Interviewer: One arginine on a helix of our target, the bifunctional transcriptional activator and DNA repair enzyme AdaA, meets both CDR1 and CDR3 of the starting nanobody.

The target is: MSRTVEETNRRMLRARDAMDRAYAQPLDVPALARIAHVSPAHFARTFRATFGETPHRYLQRRRVERAMFLLRETDRSVTDICYEVGFGSTGTFSRTFRDIVGRSPRTYRKETAAVNVPTCFTKAWTRPTG

The nanobody starts as: QVQLVESGGGLVQAGGSLRLSCAASRRLAYFNTVAWFRQAPGKEREFVAKIRIFKGTTTYGDSVKGRFTISRDKGKNTVYLQMDSLKPEDTAVYYCAAAIGLLGGRRPGEYNYWGQGTQVTVSS

Predicted complex (target, then binder):
Amino acid sequence: MSRTVEETNRRMLRARDAMDRAYAQPLDVPALARIAHVSPAHFARTFRATFGETPHRYLQRRRVERAMFLLRETDRSVTDICYEVGFGSTGTFSRTFRDIVGRSPRTYRKETAAVNVPTCFTKAWTRPTG
Amino acid sequence: QVQLVESGGGLVQAGGSLRLSCAASRRLAYFNTVAWFRQAPGKEREFVAKIRIFKGTTTYGDSVKGRFTISRDKGKNTVYLQMDSLKPEDTAVYYCAAAIGLLGGRRPGEYNYWGQGTQVTVSS
């Protein structure tokens, strides 16, 4: 890998790290382009070449992953989670979530909720220390 | 508390078949991805197969494609690895692994939970 390619990859990783920290905010291409030392017009193409997906698709996946966590680990409403992770509407949220995950947010929550443990597992293991 | 338990390993002649099972202590839906990895002595863990629980899509390592099939049981918390046309090169400890969220690619570090492994030995 050439030094120029390695430098471009490093700068693209820094831009992606910034997206990770601000995933709930609207995509700010000019700011990300400045971090990556590329023009805004060039940013999306370079990002896709580096990571294999557009900045927008990457952002959708990060928001969905956070939503999956909140759906599993909290009792917050689907609507509240939608806006907390940065979607602008529950319709867009539900469609994007289903496309990426394979289930609606409501169905995902239901299916990942605490489940019956097979009898053999509950009988077979007791933690030796707490 | 998540446990994964592999079973079905053993000794088999080359050309034979085995079916491995991975029983989970939680519904498979909790994980989103379940995979099989294997490790031969002196080698790193190698990706064998994975299944996306909700989408149903399957992915295979190049060395097993066409011979191995990963599947799940709808009525149980169990994932299977059907291994056909076994070769001595398939001899390894086979591990079941599971990932939550959108994790769960071809690398071992993407998996949150691991079983203890089951030995598969393919004799010539």

How do they fit together?

Designer: All structures and outcomes here are computed predictions, so real binding may differ. Numbering runs sequentially along each chain, without an antibody scheme. That arginine, target Arg72, lies against binder Tyr30 and Ile100. Binder Leu102 rests on target Arg61, Glu65, Met68 and Ile100, while binder Phe54, in CDR2, covers target Val101, Gly102, Arg103, Tyr108 and Glu111.

Interviewer: If the nanobody acquires p.Phe54Ile and p.Asn112Asp, which way does binding move?

Designer: Sharply downward, most likely. Binder Phe54 gives up its broad ring, while Asn112 in CDR3 has no stable contact to lose. No reliable complex emerges, so I can't apportion blame.

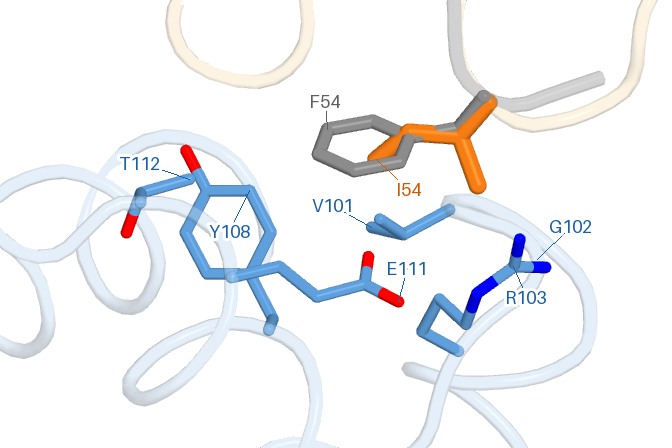
The edit p.Phe54Ile, old side chain gray and new orange, with target residues including Val101 and Tyr108 in blue. In every panel, a dashed line is a polar contact in that particular model; the text counts only contacts that most of the models share.

Interviewer: Any binding benefit from p.Tyr30Arg with p.Phe54Ile?

Designer: None; the pair is a large predicted liability. It removes the binder's rings from target Arg72 and the patch around target Tyr108. The nanobody's placement becomes uncertain, leaving the new contacts unknown.

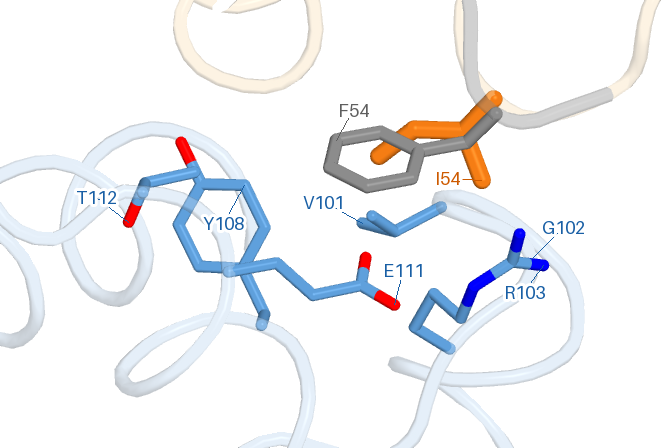
The edit p.Phe54Ile beside target Val101, Arg103 and Tyr108.

Interviewer: Would p.Phe54Ile with p.Leu103Phe be preferred over the starting design?

Designer: No, the start is predicted to bind better and remains the current lead. Binder Ile54 keeps most of its patch but loses target Glu111 and a backbone hydrogen bond to target Arg103. Binder Leu103 only grazes target Glu65, whereas phenylalanine lies against Arg61, Arg62 and Glu65. Binder Arg52 gains a hydrogen bond to target Ile100's backbone, but binder Lys74 nears target Arg103, a possible repulsion.

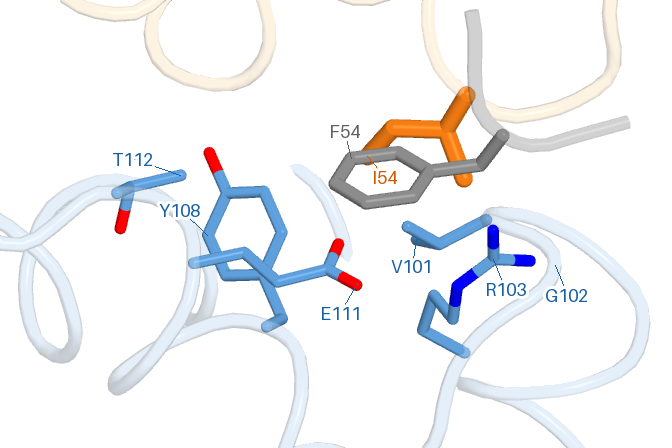
The edit p.Phe54Ile with target Arg103, Tyr108 and Glu111.

Interviewer: My colleague thinks p.Ile100Pro with p.Leu103Phe binds more poorly than the current lead. Is that true?

Designer: No, it is predicted to bind more strongly, and both edits carry forward. Binder Phe103 again spreads over target Arg61, Arg62 and Glu65, whose long side chains offer a ring plenty of surface. Binder Pro100 keeps isoleucine's contact with target Arg72 and adds a backbone hydrogen bond to it, perhaps by restraining the loop. Binder Tyr30 also gains a hydrogen bond to target Glu73, though binder Phe54 loses its bond to target Arg103.

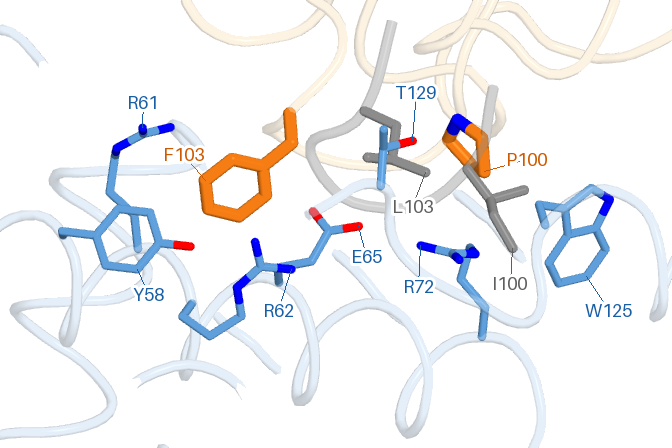
The edits p.Leu103Phe and p.Ile100Pro with target Arg61, Arg62, Glu65 and Arg72.

Interviewer: Suppose that lead acquires p.Ala29Tyr and p.Tyr30Ile. Where does binding go?

Designer: Far downward, in the prediction, with no dependable placement. Binder Ala29 sits against target Glu111, where tyrosine may be awkward to fit. Isoleucine also lacks the hydroxyl that binder Tyr30 offers target Glu73. Either could matter.

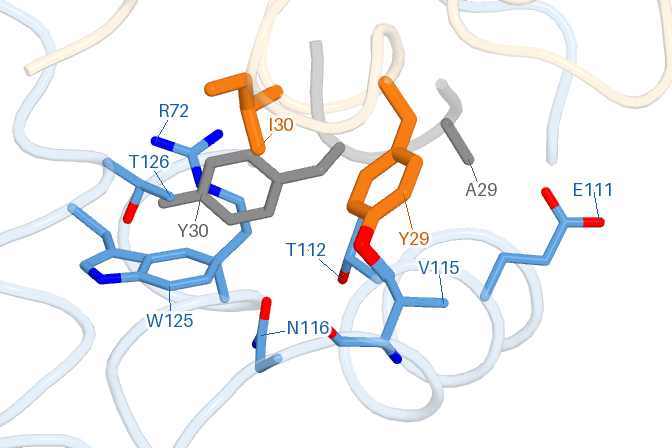
The edits p.Ala29Tyr and p.Tyr30Ile with target Arg72, Glu111 and Thr112.

Interviewer: Does binding gain anything from p.Gly101Glu and p.Glu110Ser?

Designer: No, a heavy loss is expected, and the arrangement is unresolved. Binder Gly101 brushes target Glu65 and Met68, so glutamate might crowd the loop or repel Glu65. Binder Glu110 has no consistent target contact, but its edit could act indirectly.

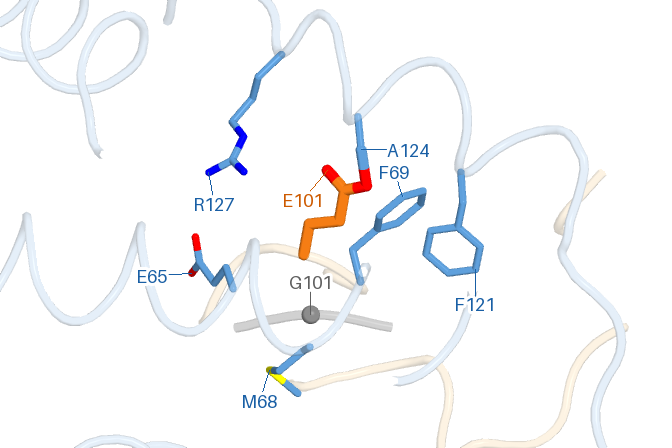
The edit p.Gly101Glu with target Glu65, Met68 and Phe69.

Interviewer: Would you prefer p.Tyr30His with p.Asn32Arg for engaging the target?

Designer: No, the current lead is predicted to bind far better. Histidine may fall short of binder Tyr30's partner, target Glu73, and arginine is much longer than binder Asn32, which rests on target Met68. Without a trustworthy complex, these remain guesses.

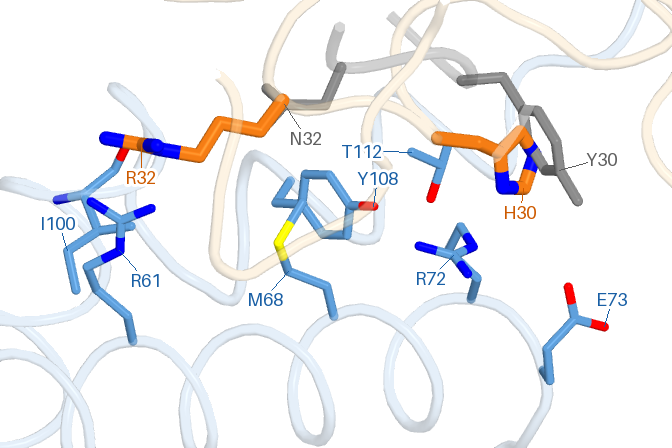
The edits p.Tyr30His and p.Asn32Arg with target Met68, Arg72 and Glu73.

Interviewer: My colleague expects weaker binding from p.Phe54Trp with p.Phe103Leu. Do you agree?

Designer: Yes, predicted binding is much weaker, with no settled docking. Returning to leucine removes the binder's ring from target Arg61, Arg62 and Glu65. Tryptophan may also be too bulky for the patch around target Val101 and Tyr108.

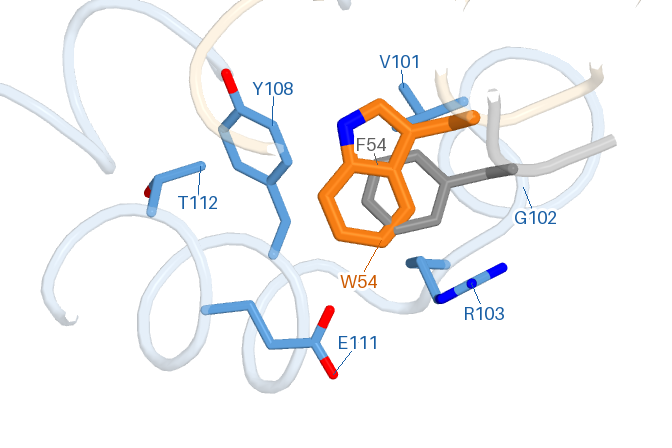
The edit p.Phe54Trp with target Val101, Arg103 and Tyr108.

Interviewer: If the lead takes p.Arg26Leu and p.Tyr30Ala, which way does binding move?

Designer: Downward, most likely. Binder Arg26 skims target Thr112, Ala114 and Val117, while leucine finds no lasting partner. Binder Ala30 gives up tyrosine's contacts with target Arg72 and Glu73 and only grazes Val115. The nanobody shifts, and its Ala29 and Phe54 both leave target Glu111.

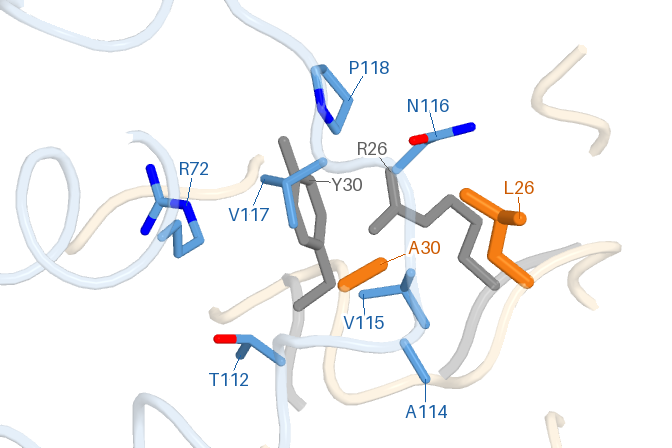
The edits p.Tyr30Ala and p.Arg26Leu with target Arg72, Thr112 and Val115.

Interviewer: Any benefit from p.Phe54Ile with p.Lys55Ile?

Designer: Yes, a predicted benefit, making this the current lead. Binder Ile54 holds target Val101, Gly102, Arg103 and Tyr108 but releases Glu111 and Thr112. Binder Ile55 loses lysine's hydrogen bond to target Asp99's backbone and touches the surface only lightly. Those losses don't explain the gain, which may come from new hydrogen bonds joining binder Arg26 and Arg27 to the backbones of target Thr112 and Lys110. Given the earlier designs, isoleucine's value at 54 appears to depend on the accompanying edits.

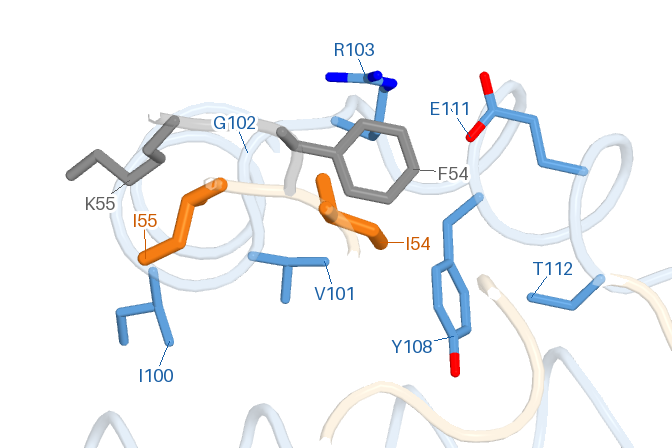
The edits p.Phe54Ile and p.Lys55Ile with target Val101, Gly102 and Tyr108.

Interviewer: Would p.Tyr30Arg with p.Ala99Glu be preferred over that design?

Designer: Yes, it is predicted to bind better and becomes the current lead. Binder Arg30 stays against target Arg72 despite their like charges, replaces tyrosine's hydrogen bond to target Glu73 with a salt bridge, and hydrogen-bonds to target Thr112's backbone, which binder Arg26 releases. Binder Ala99 has no regular contact, and glutamate there approaches target Glu65, hardly an obvious help. Binder Leu102 gains a backbone hydrogen bond to target Arg61. The new bonds plausibly outweigh the repulsions, but neither edit earns sole credit.

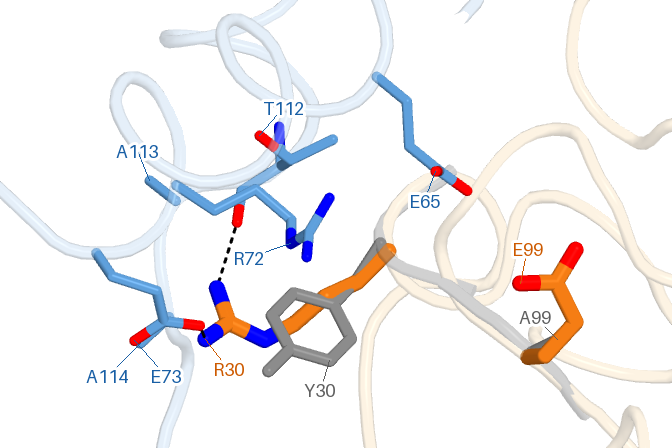
The edits p.Tyr30Arg and p.Ala99Glu with target Glu65, Arg72, Glu73 and Thr112.

Interviewer: Is it true, as my colleague suspects, that p.Ile55Val with p.Leu102His weakens binding?

Designer: Yes, greatly, according to the prediction, which offers no convincing complex. Binder Leu102 nestles among target Arg61, Val64, Glu65, Met68 and Ile100, a largely greasy seat that probably suits polar histidine poorly. Binder Ile55 makes only glancing contact, though I can't rule out an effect of shortening it.

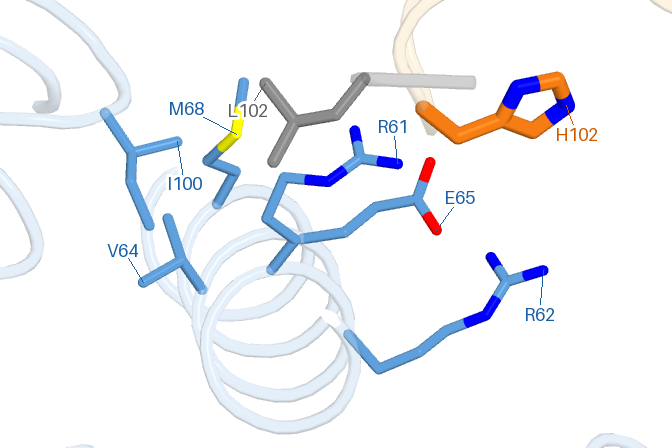
The edit p.Leu102His, laid onto the earlier design's pose, with target Val64, Met68 and Ile100.

Interviewer: Imagine adding p.Pro100Lys and p.Phe103Met. Where does binding head?

Designer: Steeply downward, most likely, with the binding geometry unclear. Lysine removes proline's constraint and could put positive charge beside target Arg72. Methionine lacks the flat face that binder Phe103 presents to target Tyr58, Arg61, Arg62 and Glu65.

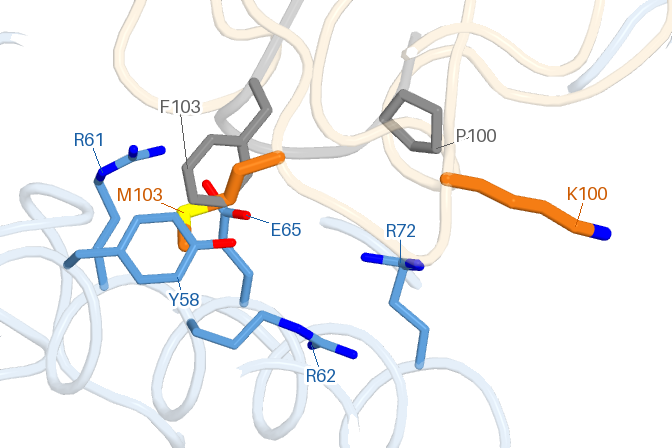
The edits p.Phe103Met and p.Pro100Lys with target Tyr58, Arg62 and Arg72.

Interviewer: Is there a benefit from p.Pro100Glu with p.Phe103His?

Designer: None; they are a severe predicted liability. Glutamate could in principle pair with target Arg72, and histidine keeps a ring, yet no credible placement results. Loop shape or a nonpolar ring may matter more than matching charge.

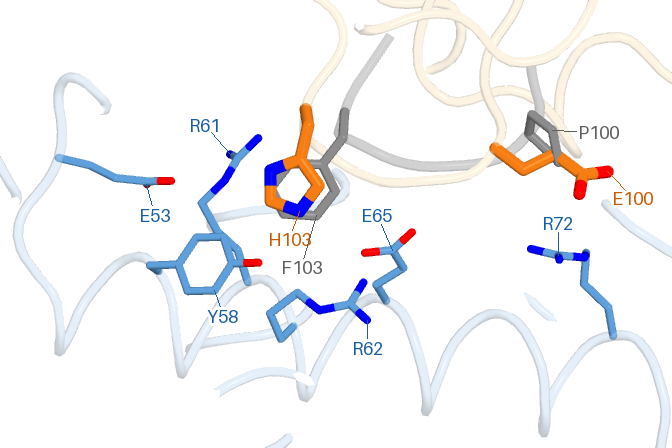
The edits p.Phe103His and p.Pro100Glu with target Arg61, Glu65 and Arg72.

Interviewer: Would p.Ala29Leu with p.Ile54Ser be preferred over the current lead?

Designer: No; predicted binding is about the same, so the lead stays. Binder Ala29 scarcely reaches the surface, whereas leucine settles against target Arg103, Tyr108 and Thr112. Binder Ser54 keeps target Val101 and forms a backbone hydrogen bond to Arg103, but loses Gly102 and Tyr108. One loop may cover what the other vacates.

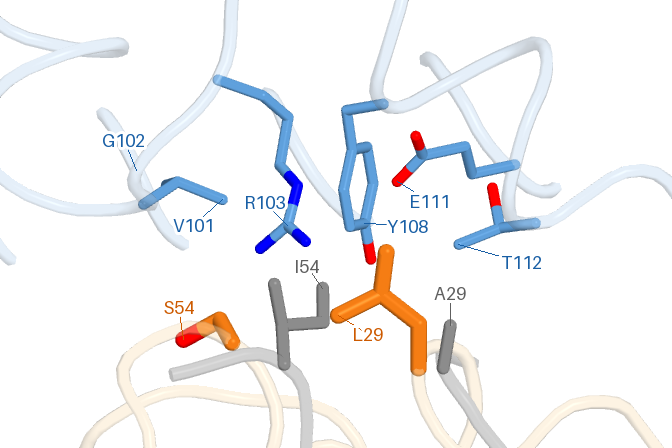
The edits p.Ile54Ser and p.Ala29Leu with target Val101, Arg103 and Tyr108.

Interviewer: Which design comes out best overall?

Designer: The one carrying p.Tyr30Arg, p.Phe54Ile, p.Lys55Ile, p.Ala99Glu, p.Ile100Pro and p.Leu103Phe. It is predicted to bind far better than the start, with a confidently modelled interface.

Its sequence is: QVQLVESGGGLVQAGGSLRLSCAASRRLARFNTVAWFRQAPGKEREFVAKIRIIIGTTTYGDSVKGRFTISRDKGKNTVYLQMDSLKPEDTAVYYCAAEPGLFGGRRPGEYNYWGQGTQVTVSS

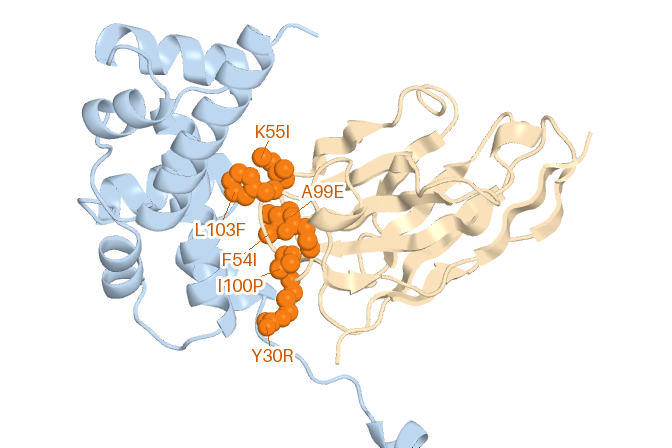
The final complex, target pale blue and binder pale orange, with side chains that differ from the start as orange spheres.

Interviewer: So what does this target want from a binder?

Designer: The predictions favor a CDR3 with proline at 100 against target Arg72, leucine at 102 against target Val64 and Met68, and phenylalanine at 103 across target Tyr58, Arg61, Arg62 and Glu65. In CDR1, they favor long hydrogen-bond donors: binder Arg30 for target Glu73 and Thr112, and binder Arg27 for target Lys110's backbone. The patch around target Tyr108 seems to want nonpolar cover, from binder position 54 or perhaps 29.

They disfavor designs with charge at binder positions 100 or 101, histidine at 102, no phenylalanine at 103, or a shorter side chain at 30. Because the edits come in pairs, each warning is an inference, and an edit that accompanies a loss in one setting can belong to a gain in another.